# Fitting an antibody to a STAS/SEC14 domain-containing protein

How do you cover a greasy patch when charges of both signs sit around its edge? That was the problem posed by this site on a STAS/SEC14 domain-containing protein from Winogradskyella. Leucines and an isoleucine lay among acidic, basic and hydrogen-bonding side chains, and our binder, an antibody Fv, had to face them all at once.

The target sequence: MSAVRYLDLDISEIFLFDNYIIDQIKEGVHVEPYFNDLMQNIIHKYYYNKPFVYITNRVFSDSINPSDYTEIKGINNLIAFAVVTTDKIVNKNTKETHFFNKAYKIFNTIDEAVTWSDDIFLIKQAEINRS

The starting antibody: VH: EVQLQQSGPELVQPGASVKISCKTSGYSELIYGIHWVKQSHGKSLEWIGGIYDPEGDVSYKQSFKDKATLTVDKSSSTAYMELNSLTSEDSAVYYCATTVKGYWGQGTLVTVSA VL: DILLTQSPAILSVSPGERVSFSCRASQSILLFVHWFQQRINGSPRLLIEYAKNLESGIPSRFSGSGSGTDFTLTINSVESEDIADYYCQQDDLKQTTFGSGTKLEIK

Backbone model:
């Protein structure tokens, strides 16, 4: 499935899909605090008042501070956050955890994260229908 | 297809008020992202105000705070801008637009007669 | 408030020429610059978002560059249909500002 939109943001490539966003940090890039400002702006523009999942692809990243996404994690219409990495230091088999009503999970591959995103949306839709 | 349909042209007297409508279709959540822009004849675009958050207050450019009032009617999917105390300097084309996906209305010409 | 200064006010070029439009911000606005085209009697049309990202359906002869305070819109080979006014816009989720515009004329 191809992205609905692609954006090149100097330090990252952004792939926008109907229900999820993938950031792909460029090799050798250190994520700076202004990245949260860029992503909040883009998310406001493309996911205005609709639920979405954020997926960060860290496979090509040399280093990313775990707090790099703090402001993004606080966005009201974000429902889940996924990290994709093959870094052996990061916990393998990490179970899904939660922050505020938002799911969090680490994956080895983008395909796994996308599948999880689809599952999250099915669960979210079922909860909305029961209200 | 997303559309922003504005009300028709207005010819008004100085000191009067006018209310311009912007009906959204094709994407119901757009009603909370409507912004308004003024363009006097032969001049640049000037932002008046709009809503950035569905739950937030209306943001206004300072120079329009006492001139314009922006409202939204969710049930009719229509945004409104009211301009008060009109003068000849208010004669312009007024656009509604979204920050989401870059949609613009067709414009509404307001002419304030001397 | 953030001011966007566009220069020059008028560009006059021959068909097939490369042309560049300048937009300068009064303070850093990161990549929060968008470019619009407005033909006579038309509504503005989005060309470029976030400084350099071409909007769907816009010809590839259009491109954008810059970050911080200095931004450029470029048309690689101007065509007669490109006659229009061109505006840069800043939108940082706090306020929106438009540049003064540059008119493109074809000789």
């Amino acid at each position: 499935m191809s992205a609905v939109r692609y954006l090149d943001l100097d330090i990252s490539e952004i792939f926008l899909f109907d229900n999820y966003i993938i950031d792909q940090i460029k090799e050798g890039v250190h994520v700076e605090p202004y990245f949260n400002d860029l992503m909040q702006n883009i998310i406001h523009k493309y996911y205005y008042n609709k639920p979405f999942v954020y997926i960060t692809n860290r496979v090509f990243s040399d280093s990313i501070n775990p707090s790099d996404y703090t402001e993004i994690k606080g966005i009201n219409n974000l429902i889940a956050f996924a990290v994709v990495t093959t870094d052996k230091i990061v916990n393998k088999n990490t179970k899904e955890t939660h922050f505020f009503n938002k799911a969090y999970k680490i994956f080895n591959t983008i395909d796994e994260a996308v599948t999880w995103s689809d599952d999250i949306f099915l669960i979210k839709q079922a909860e909305i229908n029961r209200s | 297809e997303v559309q922003l349909q504005q009300s028709g042209p207005e010819l008004v007297q100085p000191g009067a008020s006018v209310k311009i409508s912007c009906k959204t279709s094709g994407y119901s959540e757009l009603i909370y992202g409507i912004h308004w822009v003024k363009q006097s004849h032969g001049k640049s675009l000037e932002w008046i105000g709009g809503i950035y958050d569905p739950e937030g207050d209306v943001s206004y450019k300072q120079s329009f705070k006492d001139k314009a009032t922006l409202t939204v009617d969710k049930s009719s999917s229509t945004a409104y801008m009211e301009l008060n105390s009109l003068t000849s300097e208010d004669s312009a084309v007024y656009y509604c637009a979204t920050t989401v996906k870059g949609y613009w209305g067709q414009g509404t010409l307001v002419t304030v007669s001397a | 408030d953030i001011l966007l200064t566009q220069s020059p006010a008028i560009l006059s070029v021959s068909p097939g020429e490369r042309v560049s439009f300048s937009c300068r911000a009064s303070q850093s606005i990161l990549l929060f610059v968008h470019w619009f085209q407005q033909r006579i009697n038309g509504s503005p049309r989005l060309l470029i978002e976030y400084a350099k990202n071409l909007e769907s359906g816009i010809p590839s002869r259009f491109s954008g560059s810059g970050s911080g305070t200095d931004f450029t819109l470029t048309i690689n080979s101007v065509e007669s249909e490109d006659i229009a006014d061109y505006y840069c816009q800043q939108d940082d989720l706090k306020q929106t500002t438009f540049g003064s515009g540059t008119k493109l004329e074809i000789k």

Numbering ran sequentially along each chain, rather than by an antibody convention. Every structure and every effect on binding here came from computation, with nothing measured at the bench.

At the outset, the light chain covered the target's strand from Arg5 to Asp8 and much of the helical surface from Tyr34 to Tyr46. The heavy chain met target His44 and the loop residues Tyr48 and Asn49. Each step made one or more swaps in the working design, meaning the best so far, and was judged against it.

## Step 1: light-chain L31R, N53A and D92N

The binder was changed by light-chain L31R, N53A and D92N, and predicted binding was impaired. In CDR-L1, Leu31 had packed against target Leu9 and Leu38. Arginine formed a salt bridge to target Asp8, but left Leu38 and approached the like charge of Lys26. In CDR-L2, Ala53 lost the hydrogen bonds to target Arg5 and Asp8, while light-chain position 92 stayed marginal. The losses plausibly outweighed the new bridge, and the starting design stayed.

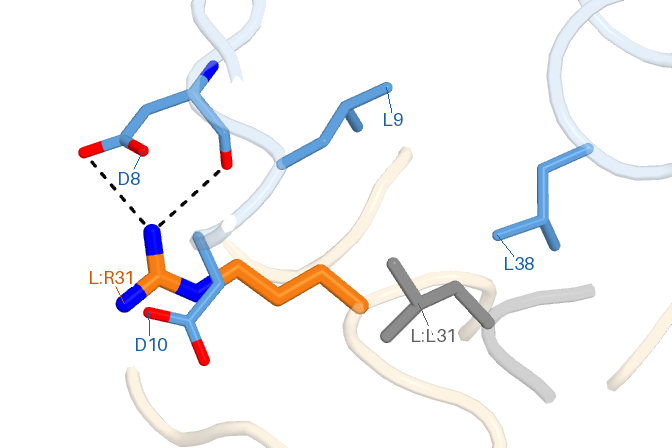
Light-chain L31R, with the old side chain gray, the new one orange, and target Asp8, Leu9, Asp10 and Leu38 blue. Throughout, dashed lines are the polar contacts of just the one model drawn; the discussion ignores those that don't recur across predictions.

## Step 2: light-chain F32L

As far as binding the target went, light-chain F32L was predicted to be beneficial. This CDR-L1 residue gave up target Asp37 but kept Leu38 and Asn41. Nearby, light-chain Leu30 reached target Leu38, and light-chain His34 gained a hydrogen bond to target Lys45. Leucine may have let its neighbours settle better against the helix. This became the working design.

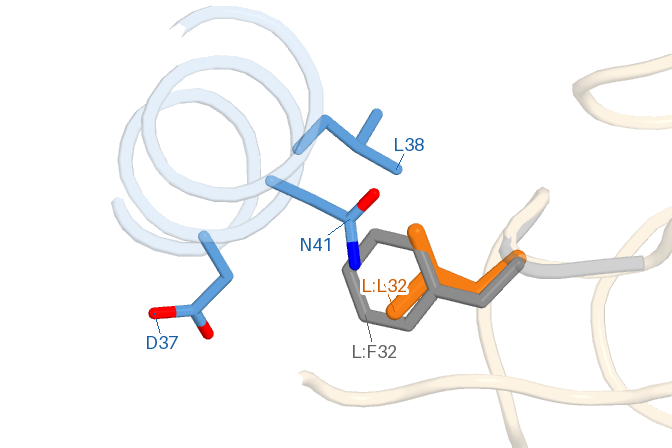
Light-chain F32L beside target Asp37, Leu38 and Asn41.

## Step 3: heavy-chain K101P, light-chain K52H and D91H

With heavy-chain K101P and light-chain K52H and D91H, computed affinity declined from the working design. In CDR-L2, Lys52 had formed salt bridges with target Asp8 and Asp10. Histidine, shorter and usually uncharged, offered only a hydrogen bond to the Asp8 backbone. Light-chain position 91 kept its backbone bond, and heavy-chain position 101 made no lasting contact either way. Lost charge pairing was a likely cause, though it was not isolated.

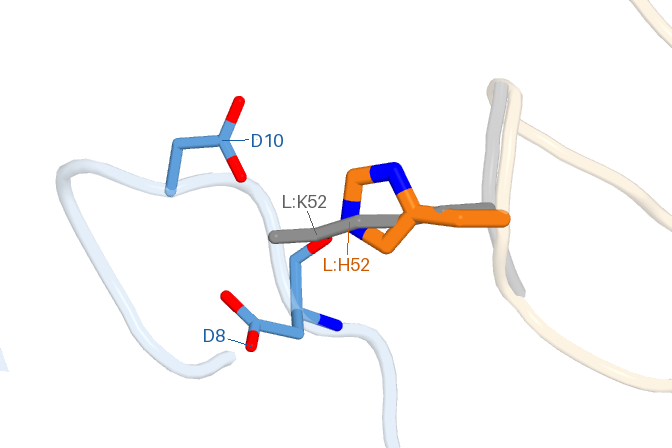
Light-chain K52H beside target Asp8 and Asp10.

## Step 4: heavy-chain P54V

Here was the call for heavy-chain P54V: predicted binding was flat. In CDR-H2, proline had rested on target Tyr48, and valine rested on Asn49 instead. It looked like an even trade between small nonpolar side chains, and proline stayed.

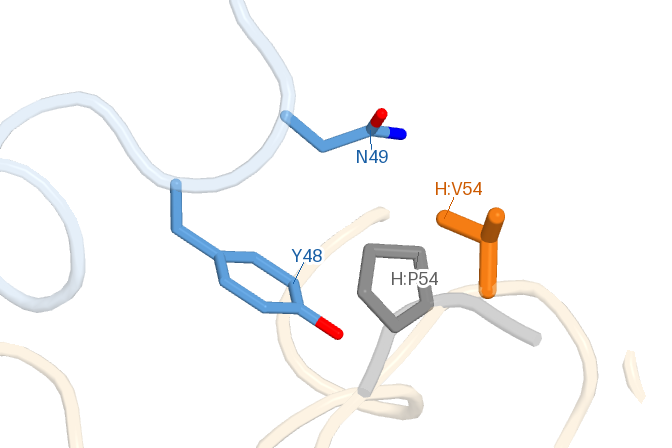
Heavy-chain P54V beside target Tyr48 and Asn49.

## Step 5: light-chain L30V, L32F and D91K

The binder took on light-chain L30V, L32F and D91K, and what followed was a large impairment of modelled binding. The shorter Val30 no longer reached target Leu38, and Phe32 undid the earlier favorable swap. In CDR-L3, Lys91 lost the backbone hydrogen bond to target Asn41. The bond from light-chain His34 to target Lys45 also went, so several losses along the helix probably added up.

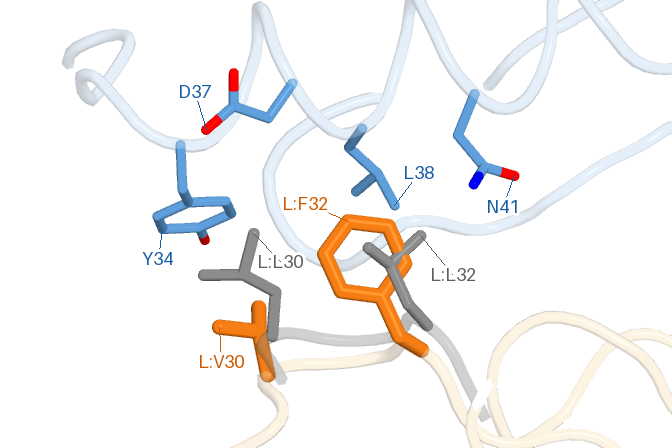
Light-chain L32F and L30V beside target Tyr34, Asp37, Leu38 and Asn41.

## Step 6: heavy-chain T99E, light-chain Y50I and L93Q

For predicted binding, heavy-chain T99E with light-chain Y50I and L93Q was detrimental. In CDR-L2, Tyr50 had done two jobs, packing against target Leu7, Asn41 and Ile42 while hydrogen-bonding to Asn41. Isoleucine kept only the hydrophobic partners. Light-chain positions 91 and 93 also let go of target Asn41, while heavy-chain Glu99 gained packing on target Lys45. Abandoning that asparagine may have been the main cost.

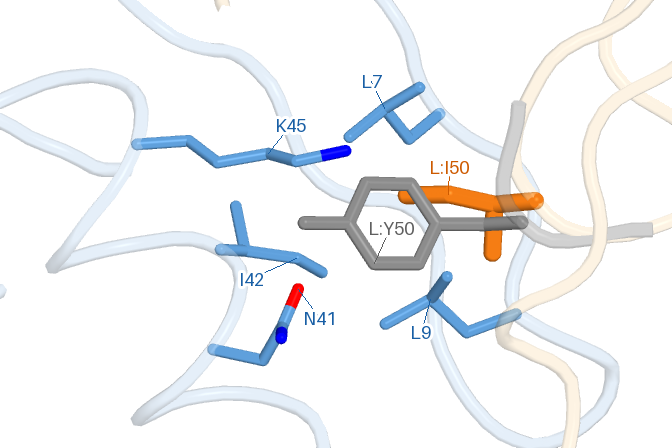
Light-chain Y50I among target Leu7, Leu9, Asn41, Ile42 and Lys45.

## Step 7: heavy-chain L30T

With heavy-chain L30T, computed affinity showed no real departure from the working design. Neither residue at this CDR-H1 position held the target steadily. The backbone hydrogen bond from heavy-chain Tyr32 to target Tyr48 disappeared at no evident cost, and the swap was not kept.

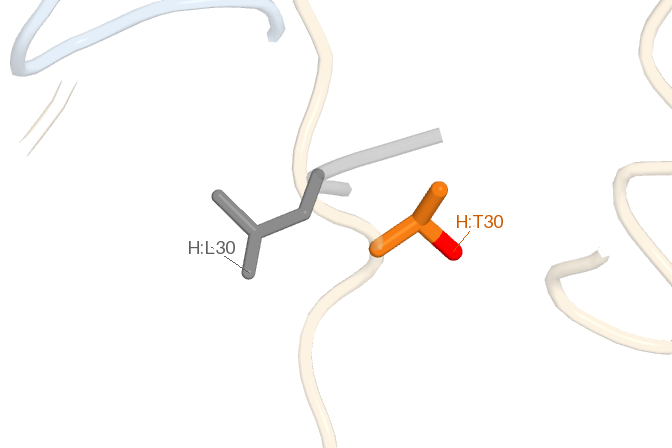
Heavy-chain L30T, with the old binder laid onto the new pose and no target residue close enough to draw.

## Step 8: heavy-chain E29D, light-chain L30I and L32Y

The call for heavy-chain E29D with light-chain L30I and L32Y was that modelled binding stayed flat. Heavy-chain Asp29 preserved a hydrogen bond to target Asn49. Light-chain Ile30 lost target Leu38, while light-chain Tyr32 traded target Asn41 for Asp37 and bonded to the Leu38 backbone. So an aromatic ring could be accommodated here, at least in this company, perhaps helped by that bond. The working design stood.

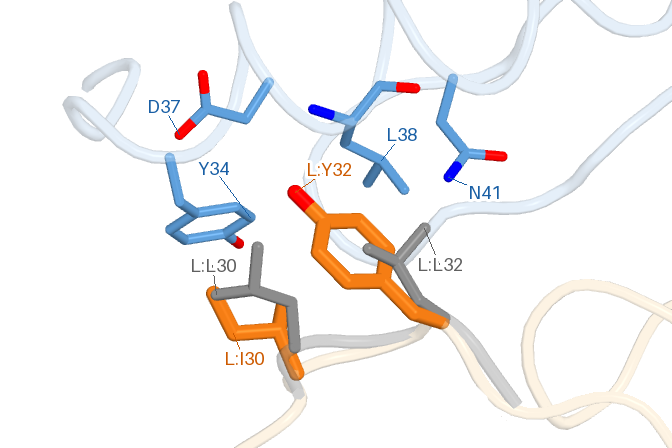
Light-chain L32Y and L30I beside target Tyr34, Asp37, Leu38 and Asn41.

## Step 9: light-chain L30G, Y50S and D92N

The binder was changed by light-chain L30G, Y50S and D92N, and predicted binding was severely impaired. Glycine gave up the packing on target Tyr34 and Leu38. Serine kept a hydroxyl but lacked the reach to hold target Leu7, Asn41 and Ile42. Since light-chain position 92 had hardly been engaged, stripping two large side chains from the hydrophobic patch was the likelier explanation.

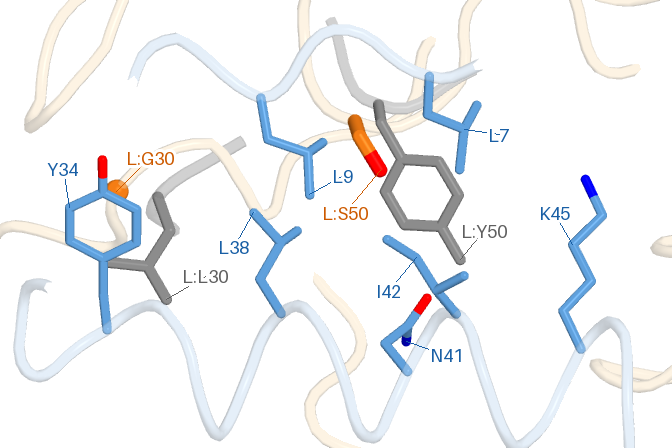
Light-chain Y50S and L30G with target residues including Leu7, Tyr34, Leu38, Asn41 and Ile42.

## Step 10: heavy-chain Y27R and Y32W, light-chain Y50D

As far as computed binding went, heavy-chain Y27R and Y32W with light-chain Y50D were strongly detrimental. No reliable pose emerged, so there were no new contacts to interpret. A carboxylate facing target Leu7 and Ile42 would be costly to bury, but the CDR-H1 swaps could also have contributed.

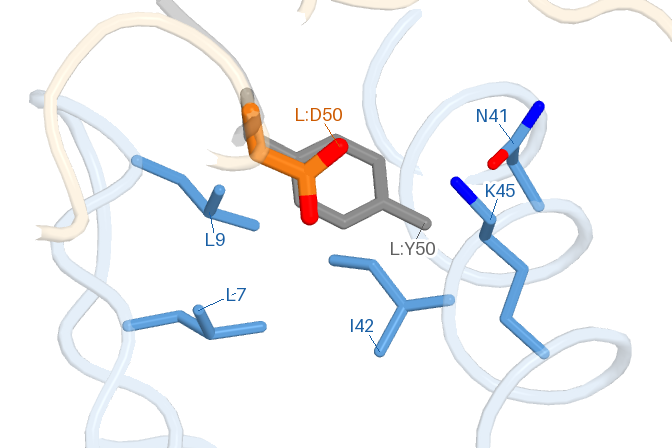
Light-chain Y50D, laid onto the earlier design's pose, among target Leu7, Leu9, Asn41, Ile42 and Lys45.

## Step 11: heavy-chain Y32G

For heavy-chain Y32G, predicted affinity remained about level with the working design. This CDR-H1 tyrosine had packed against target Tyr48 and bonded to it through its backbone, whereas glycine only grazed it. Heavy-chain hydrogen bonds to target His44 and Asn49 went too. Apparently these contacts carried little net weight, although tyrosine was retained.

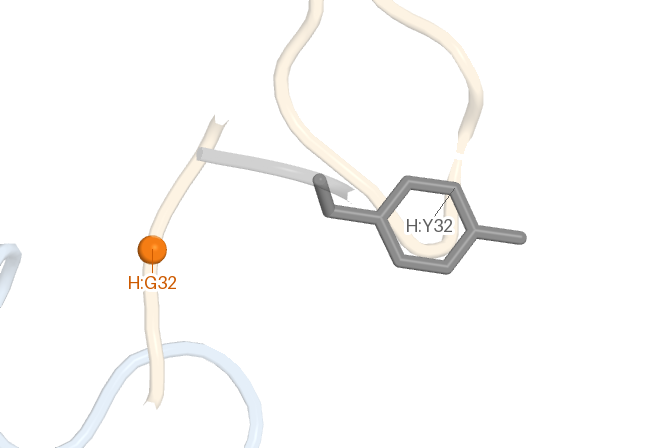
Heavy-chain Y32G, with the old binder laid onto the new pose and no target residue near enough to show.

## Step 12: heavy-chain T99S

Here was the call for heavy-chain T99S: computed binding was flat. In CDR-H3, threonine had only brushed target Lys45, and serine merely brushed His44 and Lys45. Light-chain His34 lost its hydrogen bond to target Lys45, which suggested that this bond alone did not explain the gain in step 2. Threonine stayed.

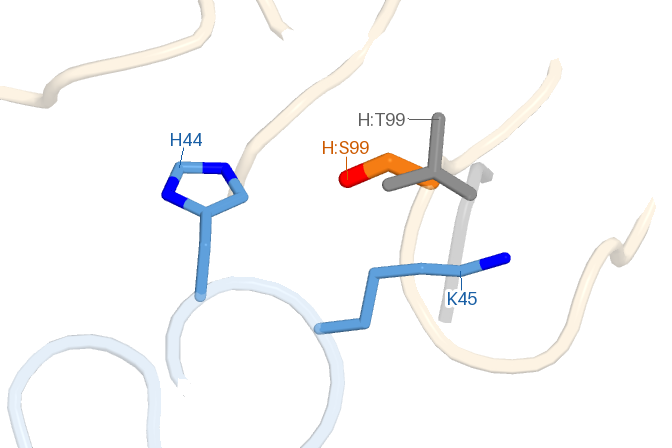
Heavy-chain T99S beside target His44 and Lys45.

## Step 13: heavy-chain Y32P and G33S, light-chain Y50L

The binder received heavy-chain Y32P and G33S with light-chain Y50L, and modelled binding weakened. Like isoleucine earlier, Leu50 held target Leu7 and Ile42 but lost Asn41. Heavy-chain Pro32 scarcely met target Tyr48, while heavy-chain Ser33 gained a hydrogen bond to target His44. Again, hydrophobic bulk seemed to do only part of the light-chain tyrosine's job, though the accompanying swaps clouded that inference.

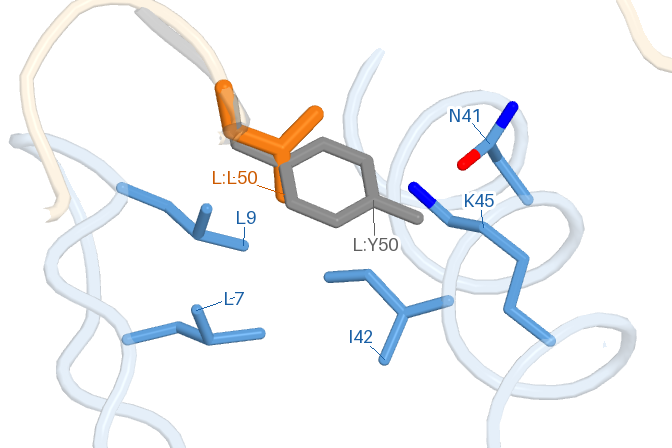
Light-chain Y50L among target Leu7, Leu9, Asn41, Ile42 and Lys45.

## Step 14: heavy-chain D53T and G102D, light-chain L30H

For binding the target, heavy-chain D53T and G102D with light-chain L30H were predicted to be beneficial. Their own contacts did not explain it. Thr53 in CDR-H2 only skimmed target Tyr48, Asp102 in CDR-H3 made no stable contact, and light-chain His30 kept target Tyr34 but lost Leu38.

The gains appeared elsewhere. Heavy-chain Thr99 hydrogen-bonded to target His44, heavy-chain Val100 packed against target Tyr48, and light-chain Glu49 formed a salt bridge with target Lys45. The interface may have resettled, though no single swap could take the credit. All three entered the working design.

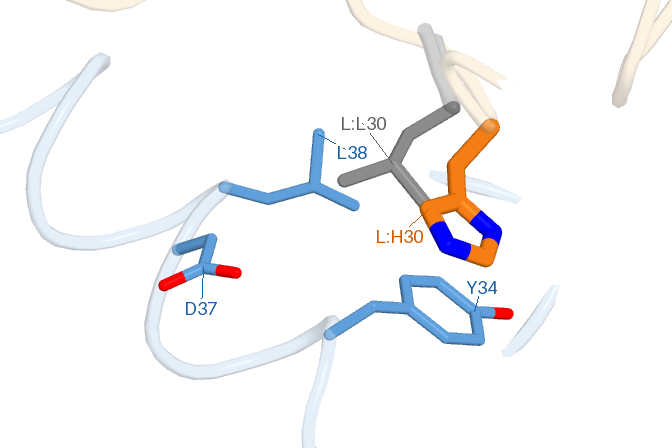
Light-chain L30H beside target Tyr34, Asp37 and Leu38.

## Step 15: heavy-chain P54V

With heavy-chain P54V on this new background, computed affinity showed no real departure from the working design. Valine gave up proline's packing on target Tyr48 and lay only loosely near Tyr48 and Asn49. That contact again seemed dispensable, and the swap was left behind.

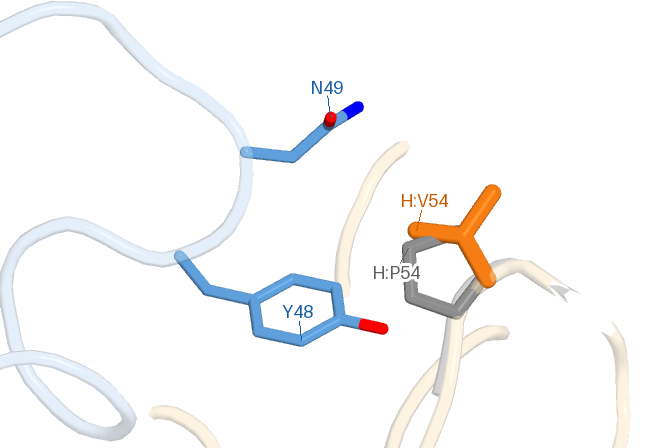
Heavy-chain P54V near target Tyr48 and Asn49.

## Step 16: heavy-chain G33P, light-chain L32Y and Y50S

The call for heavy-chain G33P with light-chain L32Y and Y50S was that predicted binding went sharply down. By then, light-chain Tyr50 packed against target Leu7, Leu9, Asn41 and Ile42, with hydrogen bonds to Asn41 and the Ile42 backbone. Serine lost virtually all of this. Heavy-chain Pro33 reached target His44 and light-chain Tyr32 bonded to the backbone of target Tyr34, but these gains apparently could not compensate.

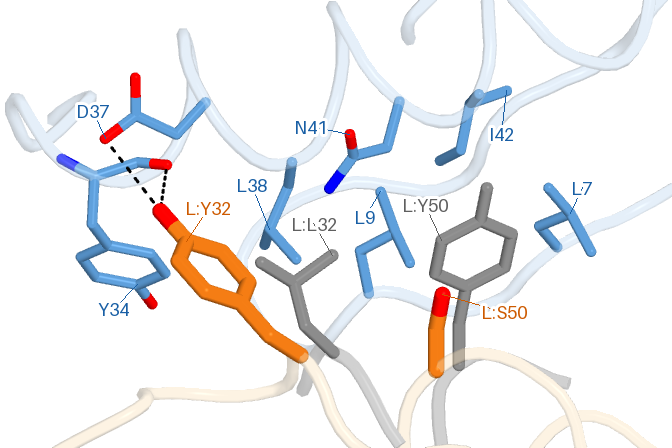
Light-chain Y50S and L32Y with target residues including Leu7, Leu9, Tyr34, Leu38, Asn41 and Ile42.

## Step 17: heavy-chain T99H and V100L, light-chain H30Y

The binder was changed by heavy-chain T99H and V100L with light-chain H30Y, and modelled binding was impaired. In CDR-H3, His99 kept target His44 and added Lys45 and Tyr48, while Leu100 traded target His44 and Tyr48 for Tyr46. Light-chain Tyr30 still met target Tyr34. However, light-chain Glu49 lost its bridge to target Lys45 and its packing on Tyr46, and light-chain Tyr50 lost its bond to target Ile42. The extra bulk may have disturbed more valuable contacts than it made.

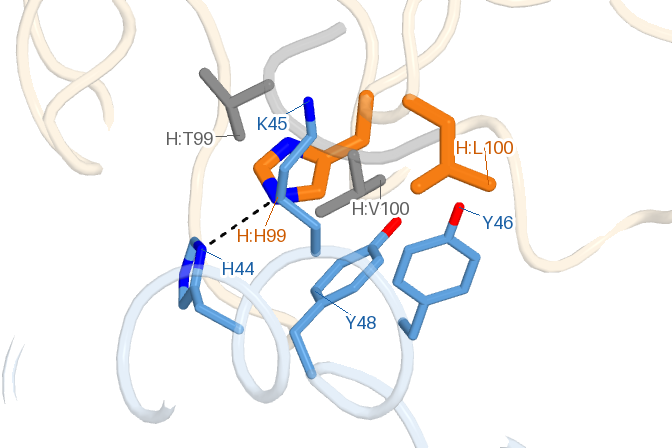
Heavy-chain T99H and V100L beside target His44, Lys45, Tyr46 and Tyr48.

## What this target asked of a binder

The best design overall came from step 14. It carried light-chain F32L and L30H with heavy-chain D53T and G102D, and was predicted to bind better than the start, with a confidently modelled interface.

Its sequence: VH: EVQLQQSGPELVQPGASVKISCKTSGYSELIYGIHWVKQSHGKSLEWIGGIYTPEGDVSYKQSFKDKATLTVDKSSSTAYMELNSLTSEDSAVYYCATTVKDYWGQGTLVTVSA VL: DILLTQSPAILSVSPGERVSFSCRASQSIHLLVHWFQQRINGSPRLLIEYAKNLESGIPSRFSGSGSGTDFTLTINSVESEDIADYYCQQDDLKQTTFGSGTKLEIK

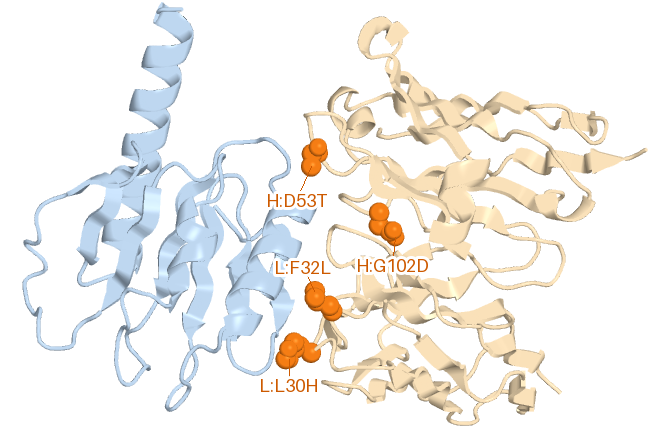
The whole final complex, with the target pale blue, the binder pale orange, and side chains that differ from the start as orange spheres.

So what did the predictions favor? Above all, they favored tyrosine at light-chain position 50, with a ring to cover target Leu7, Leu9 and Ile42 and a hydroxyl for hydrogen bonding around Asn41. Designs with aliphatic replacements fared worse, and those with serine or aspartate far worse, although each carried other swaps too. Against target Leu38 and Asn41, leucine beat phenylalanine at light-chain position 32, the only gain traced to a single swap.

Around that center, the favored designs kept light-chain Leu31 on the hydrophobic patch and light-chain Asn53 bonded to the target's strand. The best also matched the charged rim, with light-chain Lys52 facing target Asp8 and Asp10, light-chain Glu49 and Glu55 facing target Arg5, and Glu49 reaching target Lys45 as well.

On the heavy chain, compact Thr99 and Val100 suited the surface around target His44, while positions 30, 32 and 54 tolerated the single swaps tried. The predictions argued against shrinking or charging the central tyrosine, removing the rim's charge pairs, or enlarging CDR-H3 side chains at the expense of the light chain's contacts.